The target is an HTH cro/C1-type domain-containing protein from Gluconobacter, or possibly one domain of it. The site is a stretch of helices and adjoining loops where hydrophobic side chains lie among acidic and neutral polar ones.

Target sequence: MPNLTKIIARNVKALRLERDLTISIFAAKAFLSEELVSEIEEGIHRPTPEELLQISEAFQISPSRLLSDH

Starting antibody Fv: VH: EVQLVESGGDLVKPGGSLKLSCAASGFTFSNYLMSWVRQTPDKRLEWVATISPSSVNIYYPDTVKGRFTISRDNAKNTLYLQMSSLKSEDTAMYYCTRDLYSVVPVPDPEDYWGQGTSVTVSS VL: NIMMTQSPSSLAVSAGEKVTMNCKSSQSLPDELKWLIYVAWYQQKPGQSPKLLIYWYTKRASGVPDRFTGSGSGTDFTLTISSVQTEDLAVYYCHQSSILGGWTFGGGTKLEIK

Modelled complex:
Amino acid sequence: MPNLTKIIARNVKALRLERDLTISIFAAKAFLSEELVSEIEEGIHRPTPEELLQISEAFQISPSRLLSDH
Amino acid sequence: EVQLVESGGDLVKPGGSLKLSCAASGFTFSNYLMSWVRQTPDKRLEWVATISPSSVNIYYPDTVKGRFTISRDNAKNTLYLQMSSLKSEDTAMYYCTRDLYSVVPVPDPEDYWGQGTSVTVSS
Amino acid sequence: NIMMTQSPSSLAVSAGEKVTMNCKSSQSLPDELKWLIYVAWYQQKPGQSPKLLIYWYTKRASGVPDRFTGSGSGTDFTLTISSVQTEDLAVYYCHQSSILGGWTFGGGTKLEIK
Repeated sequence: MPNLTKIIARNVKALRLERDLTISIFAAKAFLSEELVSEIEEGIHRPTPEELLQISEAFQISPSRLLSDH
Repeated sequence: EVQLVESGGDLVKPGGSLKLSCAASGFTFSNYLMSWVRQTPDKRLEWVATISPSSVNIYYPDTVKGRFTISRDNAKNTLYLQMSSLKSEDTAMYYCTRDLYSVVPVPDPEDYWGQGTSVTVSS
Repeated sequence: NIMMTQSPSSLAVSAGEKVTMNCKSSQSLPDELKWLIYVAWYQQKPGQSPKLLIYWYTKRASGVPDRFTGSGSGTDFTLTISSVQTEDLAVYYCHQSSILGGWTFGGGTKLEIK
């Protein structure tokens, strides 16, 4: 079974960097702390459904993009 | 405090169209995931559509995909459901719902359902 | 897509009795998805819209009395009313919820008080 926490970590970091956002700016857009964003991107914190909604809305994407291997 | 008031339900003929509205008050509408759920005459509940706070993500079951369009106007605190190509099986009470999930977290999340608006599709 | 099957379709009990109603999903959720998708229970009293009783499998919604308990795992979920009151006359629906859409409801269990 794929590890969704690591998949989400990779996808969040890639999407943030693609949009040229710092962790600080992205965290503010998503209503998350910088520490939480860092932990998500490091694969340490498993996002809750509410946090996935916050992230996907900040990126203007489907939450399913965060869960995809590709 | 929280109120969801649906309107626009009517009697229509098969093949017809109808637009439902849901006026929201008592909360920050733009923060919430919103849905339409219908209750058919046999009392079964069926999910109809979901729209994210920014409208970027919209979901439908196959039963209504291509015929129904959910939308929202966050400036007017209003949710909409445009229905077309109506069939007799679309006859139901249509409820506007506010989901538990908000982009600005709250300590004790709750969902809310309106009173419903009645749609009858009959020749 | 996961279907929810409720049983029984109806039951009648005396006030003060314990009631158990069941909801079965068509397949078990992978562990990775359990955080994204949850089972909820709704109560619909006559002439009213549905009201959330239980979310996240076991958590009581605000204002819900302690006599209502949600439980279960895998594919089998249960709503228990430890001592039924006359005001508990309603139809009860189980429901699978998700921020990804794809909501499904059970067919309902009608509870009557003798």

All structures and binding outcomes here are computed, and none is measured. Numbering runs sequentially along each chain. Binder residues are labelled heavy or light, and unlabelled residues are the target's. Each trial alters the best design so far, called the template.

Trial 1 makes heavy S102->N in CDR-H3, where the serine only grazes E50, L53 and Q54. With this change, the predicted interaction is essentially undisturbed, and the template stays. Asparagine is just as peripheral, which may explain the indifference, although heavy P105 loses contact with Q54.

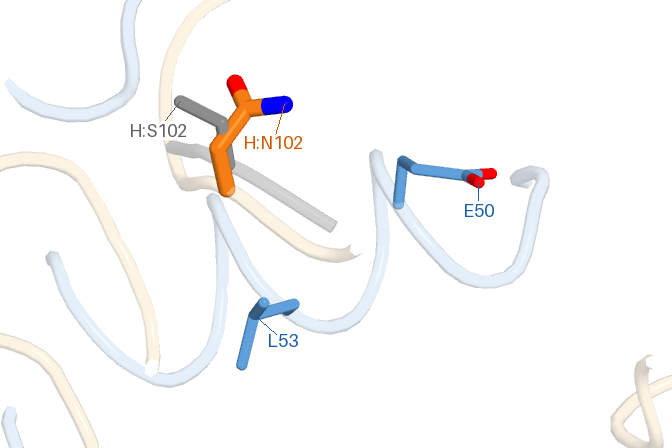
Heavy S102->N, with the old side chain in gray, the new one in orange, and target E50 and L53 in blue. Here and below, any dashes link polar atoms that lie close in one sampled model; a bond that most other predictions lack is treated as absent in the text.

Trial 2 pairs heavy V104->I in CDR-H3 with light E32->G in CDR-L1. The valine rests against F31 and the glutamate against L4. If these changes go ahead, the template is expected to remain the better binder, so they are dropped. The variant cannot be placed reliably on the target. Glycine may loosen its loop, but either change could be responsible.

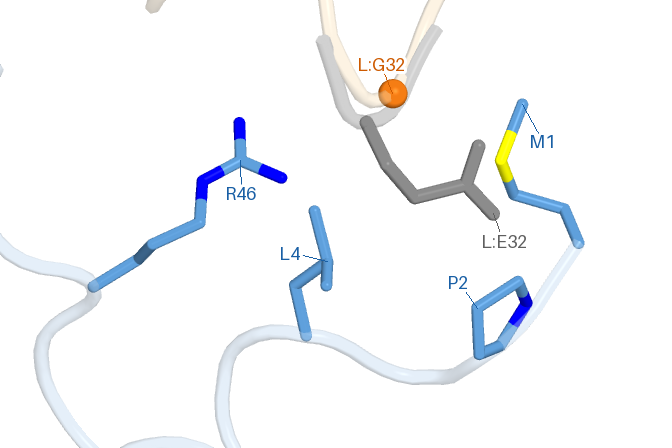
Light E32->G with target M1, P2, L4 and R46.

Trial 3 makes heavy L100->I, at a CDR-H3 position with no lasting target contact. Following this change, the binder is predicted to bind more strongly, and it becomes the template. Isoleucine also stays off the target, and heavy V56 loses contact with I61, so the contacts do not explain the gain. Branching closer to the backbone may help shape the loop.

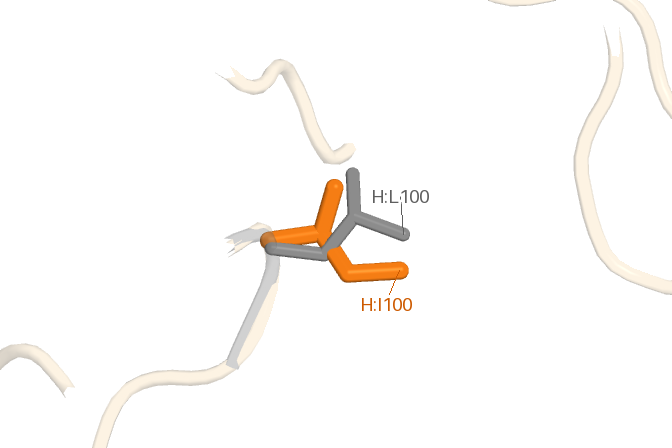
Heavy L100->I, with no target residue near enough to draw.

Trial 4 combines heavy P105->S in CDR-H3 with light I99->Q in CDR-L3. The proline touches Q54, while the isoleucine nestles among P49, L52 and P63. The computed outcome for engagement of the target is a large loss, and neither change is kept. No dependable pose emerges. A polar amide probably suits that hydrophobic patch poorly, and removing proline may also relax CDR-H3.

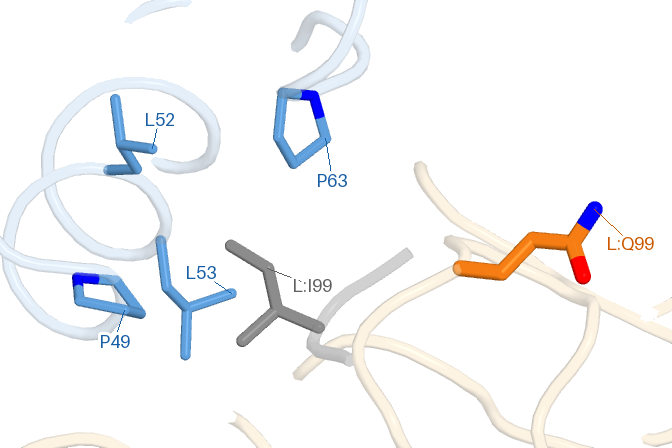
Light I99->Q, laid onto the earlier pose, with target P49, L52, L53 and P63.

Trial 5 makes light W35->Y in CDR-L1 and light W56->K in CDR-L2. The first tryptophan spreads over L4, I8, R46, P47, P49 and L52, and the second touches P49. Due to these changes, the modelled interaction is reinforced, and both enter the template. Tyrosine retains L4, R46 and P49, and lysine forms a salt bridge with E50. Light L36 and light Y38 now meet P49, and the latter hydrogen-bonds to E50. Giving this carboxylate charged and polar partners plausibly helps, though neither change can be credited alone.

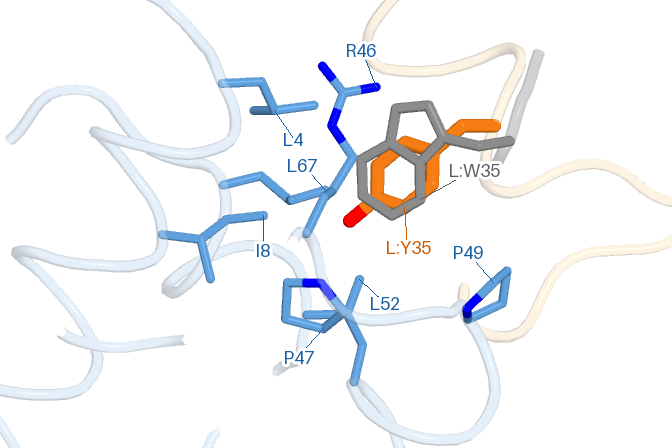
Light W35->Y with target L4, I8, R46, P47, P49, L52 and L67.

Trial 6 joins light E32->V to light L100->K in CDR-L3. The glutamate touches L4, and the leucine lies against P63 and S64. If both are made, the template is predicted to be much the better binder, so it stands. The variant finds no convincing placement. Burying a lysine charge beside P63 could be costly, although the valine may contribute.

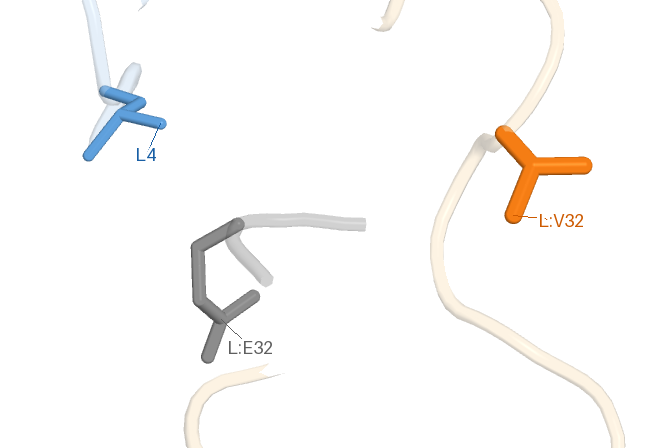
Light E32->V, laid onto the earlier pose, with target L4.

Trial 7 makes heavy V104->M, where valine contacts F31. Following this change, the binder is expected to bind about as strongly as before, and valine is retained. Methionine reaches the same ring, suggesting that its extra length adds little.

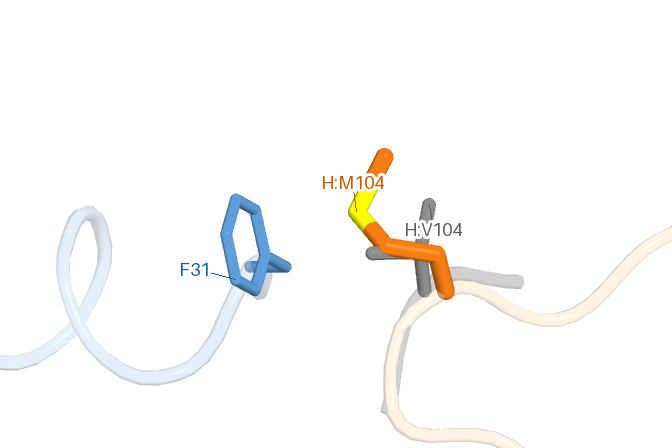
Heavy V104->M with target F31.

Trial 8 makes heavy Y101->E in CDR-H3, replacing a ring that lies against E50. The predicted outcome for engagement is a large loss, and the change is discarded. The binder adopts a different pose, in which the glutamate hydrogen-bonds to T22 and S24 and sits near the like charge of E34. Repulsion from E50 may disfavor the original arrangement.

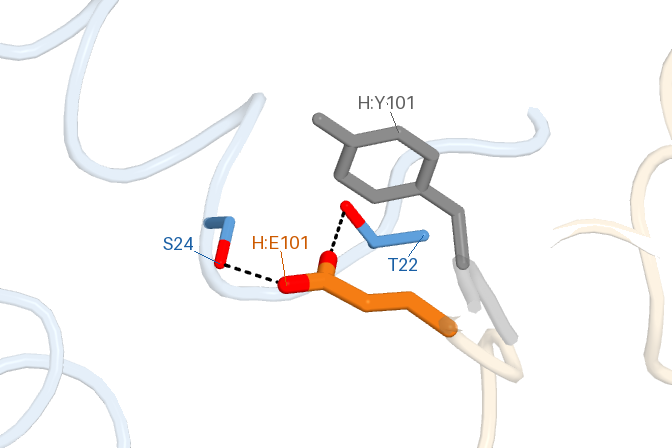
Heavy Y101->E with target T22 and S24, the old binder laid onto the new pose.

Trial 9 combines heavy S54->F in CDR-H2 with heavy Y101->F. The serine hydrogen-bonds to E57 and Q60, and the tyrosine touches E50. Due to the pair, the computed interaction is severely undermined, and the template holds. Heavy F101 still meets E50. Heavy F54 leans on E57 and keeps a backbone hydrogen bond to it, while heavy V56 regains I61. The bonds from the serine hydroxyl are gone, which seems the likelier cause.

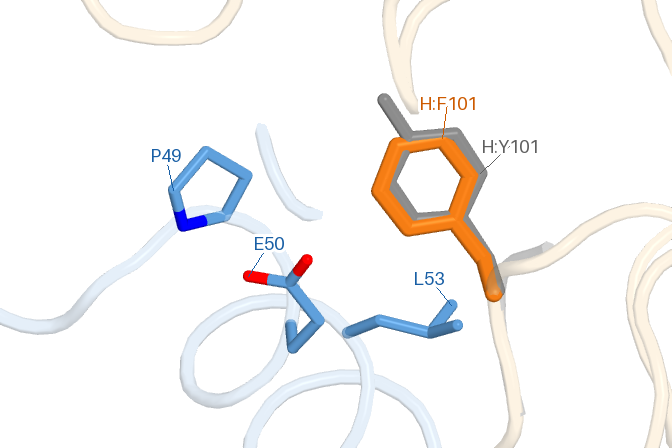
Heavy Y101->F with target P49, E50 and L53.

Trial 10 makes light L36->Y in CDR-L1 and light L100->P. The first leucine touches P49, the second P63 and S64. If these changes go ahead, the template is expected to bind far better than the variant, so both leucines stay. There is no trustworthy pose to inspect. Tyrosine might crowd P49, or proline might distort CDR-L3.

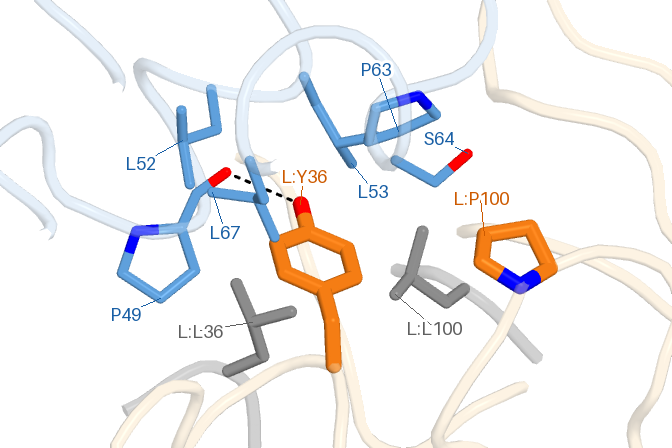
Light L36->Y and light L100->P with target P49, L52, L53, P63, S64 and L67.

Trial 11 makes heavy P53->Q and heavy S54->R in CDR-H2. The proline rests on E57, and the serine bonds to E57 and Q60. Following these changes, predicted binding is far weaker, and neither is adopted. Glutamine merely brushes L53 and E57. Arginine keeps the backbone bond and reaches the main chain of E57, but does not reproduce the hydroxyl's bonds. Heavy N57 gains a bond to E57 and heavy V103 meets F31, while light E32 leaves L4. The longer side chains probably spoil a compact fit around E57.

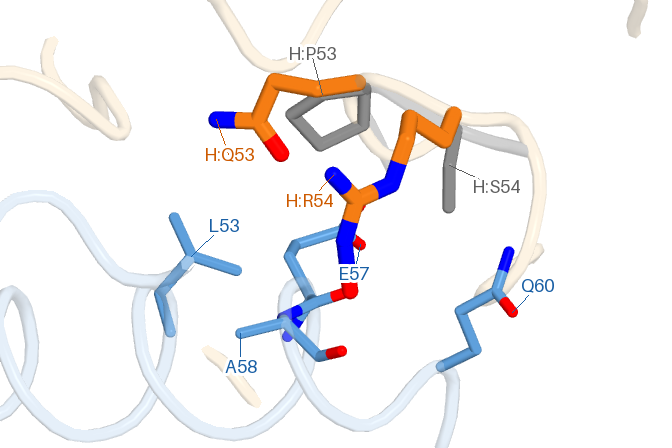
Heavy P53->Q and heavy S54->R with target L53, E57, A58 and Q60.

Trial 12 pairs heavy V56->L in CDR-H2 with light Y38->D in CDR-L1. The valine touches Q60, while the tyrosine covers P49 and E50 and hydrogen-bonds to the latter. The modelled outcome is a large loss of engagement, leaving the template in place. Leucine still touches Q60, but aspartate holds no stable contact. Heavy S54 loses its bond to Q60, and light I99 leaves P63. Replacing a partner of E50 with a short, like-charged residue is the more plausible cause.

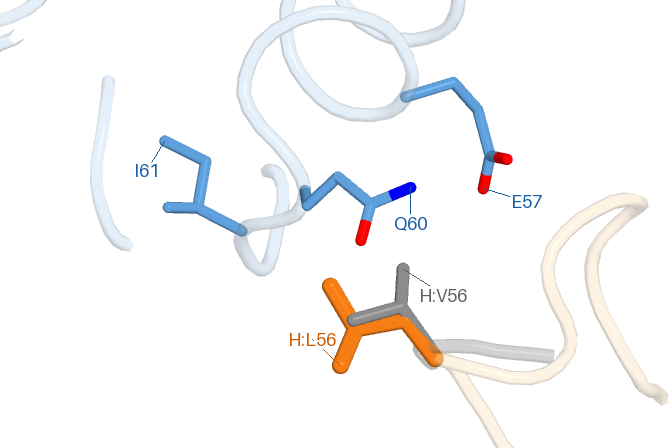
Heavy V56->L with target E57, Q60 and I61.

Trial 13 makes heavy Y101->A and light L36->D, at residues touching E50 and P49 respectively. Due to these changes, the predicted interaction is greatly weakened, and both are set aside. Neither new residue keeps a lasting contact, heavy S54 loses its bond to Q60, and light E32 leaves L4. Lost packing and a new acid near E50 may both matter.

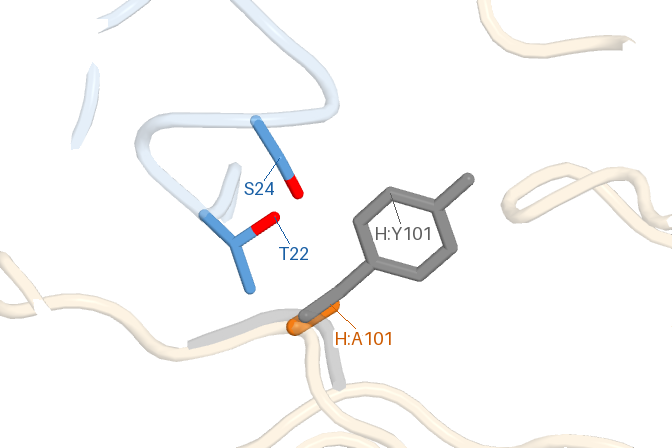
Heavy Y101->A with target T22 and S24, the old binder laid onto the new pose.

Trial 14 combines heavy V56->S with light Y35->W. The valine touches Q60, and the tyrosine L4, R46 and P49. If both go ahead, the template is predicted to be the better binder, so it is retained. Serine touches Q60 and bonds to E57, but heavy S54 loses its bond to Q60. Tryptophan covers R46, P47, T48, P49 and L52 while giving up L4. The result fits a preference for tyrosine here without isolating it.

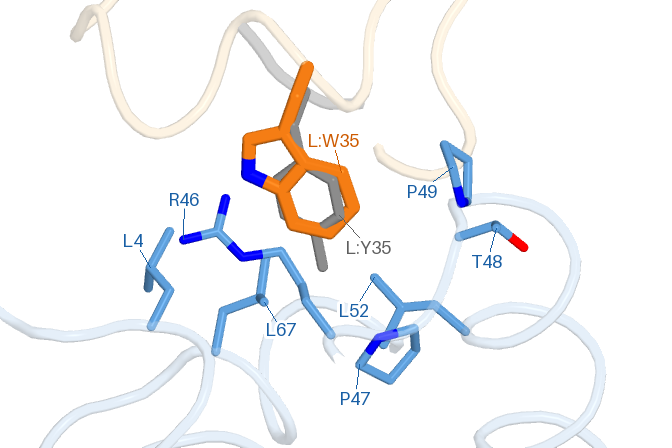
Light Y35->W with target L4, R46, P47, T48, P49, L52 and L67.

Trial 15 makes heavy S54->F alone, at the serine that bonds to E57 and Q60. Following this change, the binder is computed to bind far more weakly, and serine stays. Phenylalanine keeps only the backbone bond to E57, and a new bond from heavy N57 to E57 does not compensate. The small hydroxyl side chain appears important, and its removal could by itself account for trial 9.

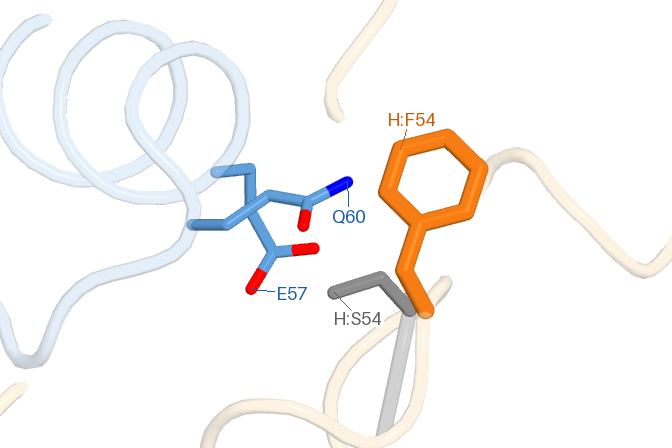
Heavy S54->F with target E57 and Q60.

Trial 16 makes heavy N57->M in CDR-H2, where asparagine hydrogen-bonds to the backbone of I61 and touches S62. The expected outcome for engagement is a large loss, and the change is dropped. Methionine lies against P63 instead, and heavy V56 regains I61. Nonpolar contact apparently cannot replace the amide's bond to the target's main chain.

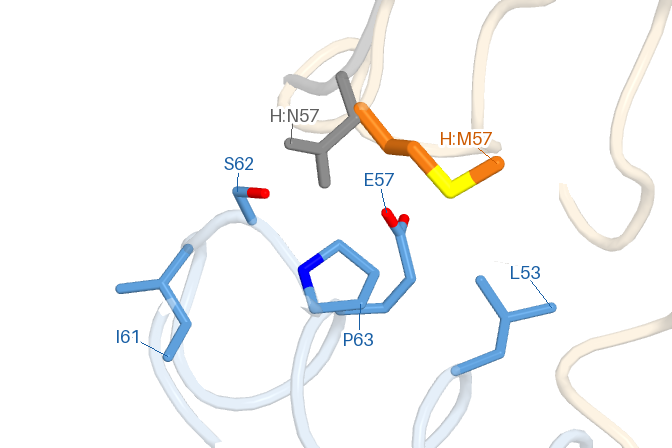
Heavy N57->M with target L53, E57, I61, S62 and P63.

Trial 17 makes heavy L33->M in CDR-H1 and heavy D99->G in CDR-H3. Neither old residue touches the target consistently. Due to these changes, the predicted interaction is reinforced, and the variant becomes the template. Methionine reaches L53, glycine stays off the target, and heavy Y101 loses contact with E50. The added hydrophobic contact may help, as may removing a negative charge from a binder facing an acidic site, but the effects cannot be separated.

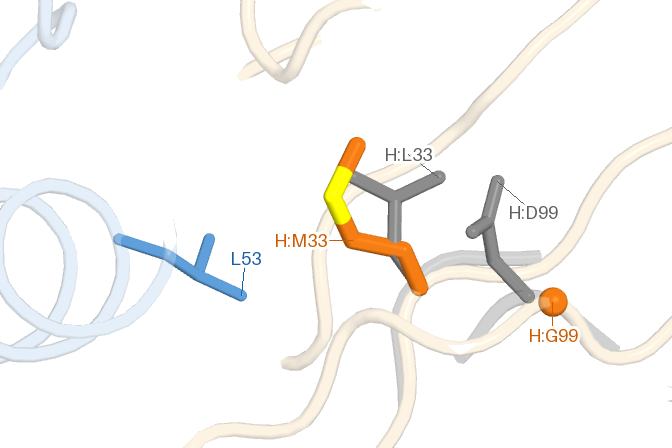
Heavy L33->M and heavy D99->G with target L53.

Trial 18 pairs heavy S54->D with heavy V56->A. The serine bonds to E57 and Q60, and the valine rests against Q60. If these changes go ahead, the template is expected to be by far the better binder, so it stays. Aspartate keeps the backbone bond but sets a negative charge beside E57, and alanine falls short of Q60. Repulsion and lost contacts probably act together.

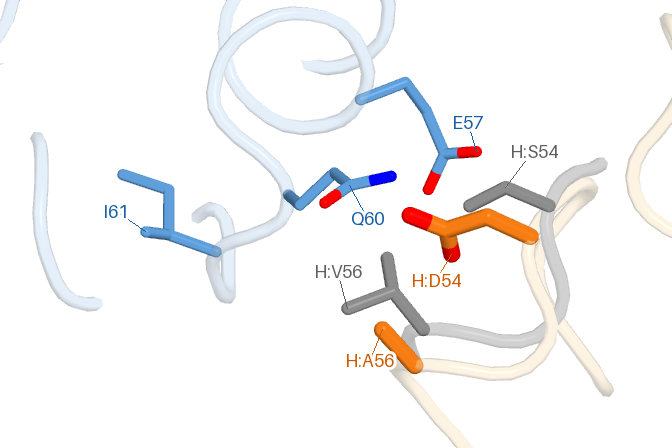
Heavy S54->D and heavy V56->A with target E57, Q60 and I61.

The best design overall is the template from trial 17, predicted to bind far better than the starting Fv. It carries heavy L33->M, heavy D99->G, heavy L100->I, light W35->Y and light W56->K.

Final sequence: VH: EVQLVESGGDLVKPGGSLKLSCAASGFTFSNYMMSWVRQTPDKRLEWVATISPSSVNIYYPDTVKGRFTISRDNAKNTLYLQMSSLKSEDTAMYYCTRGIYSVVPVPDPEDYWGQGTSVTVSS VL: NIMMTQSPSSLAVSAGEKVTMNCKSSQSLPDELKYLIYVAWYQQKPGQSPKLLIYKYTKRASGVPDRFTGSGSGTDFTLTISSVQTEDLAVYYCHQSSILGGWTFGGGTKLEIK

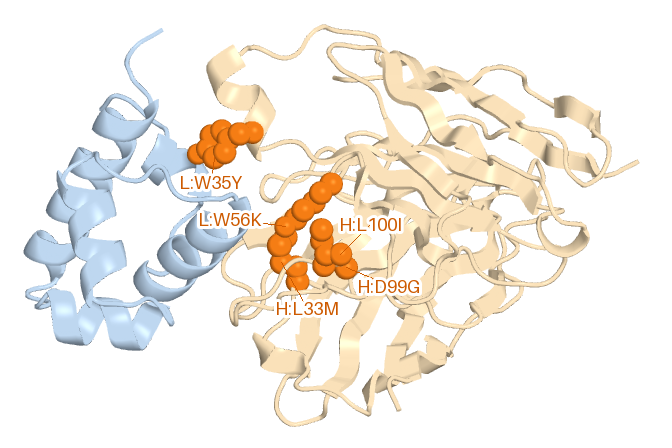
The whole final complex, with the target in pale blue, the binder in pale orange, and side chains that differ from the start as orange spheres.

Around E57, Q60 and I61, the predictions favor a compact CDR-H2 rich in hydrogen bonds. Single changes give the clearest support to a small hydroxyl at heavy S54 and an amide at heavy N57. Heavy S52 adds a bond to E57, while heavy P53 and heavy V56 supply close packing. At E50, the favored design offers a positive charge from light K56 and a hydroxyl from light Y38.

Across P49, L52, L53 and P63, the predictions favor nonpolar side chains, supplied by light L36, light I99, light L100, heavy M33 and heavy V103. Heavy V103 and heavy P105 also hold Q54, and light Y35 lays its ring against L4, R46 and P49 while bonding to the backbone of P47. Much of this evidence comes from paired changes or contacts alone, so individual contributions are less certain. Away from direct contact, isoleucine is favored over leucine at heavy position 100, while heavy S102 and heavy V104 tolerate asparagine and methionine respectively without gain.

The predictions argue against acids near E50 or E57, bulky replacements for heavy S54, loss of the amide at heavy N57, and polar or charged residues in place of the light chain's hydrophobic contacts.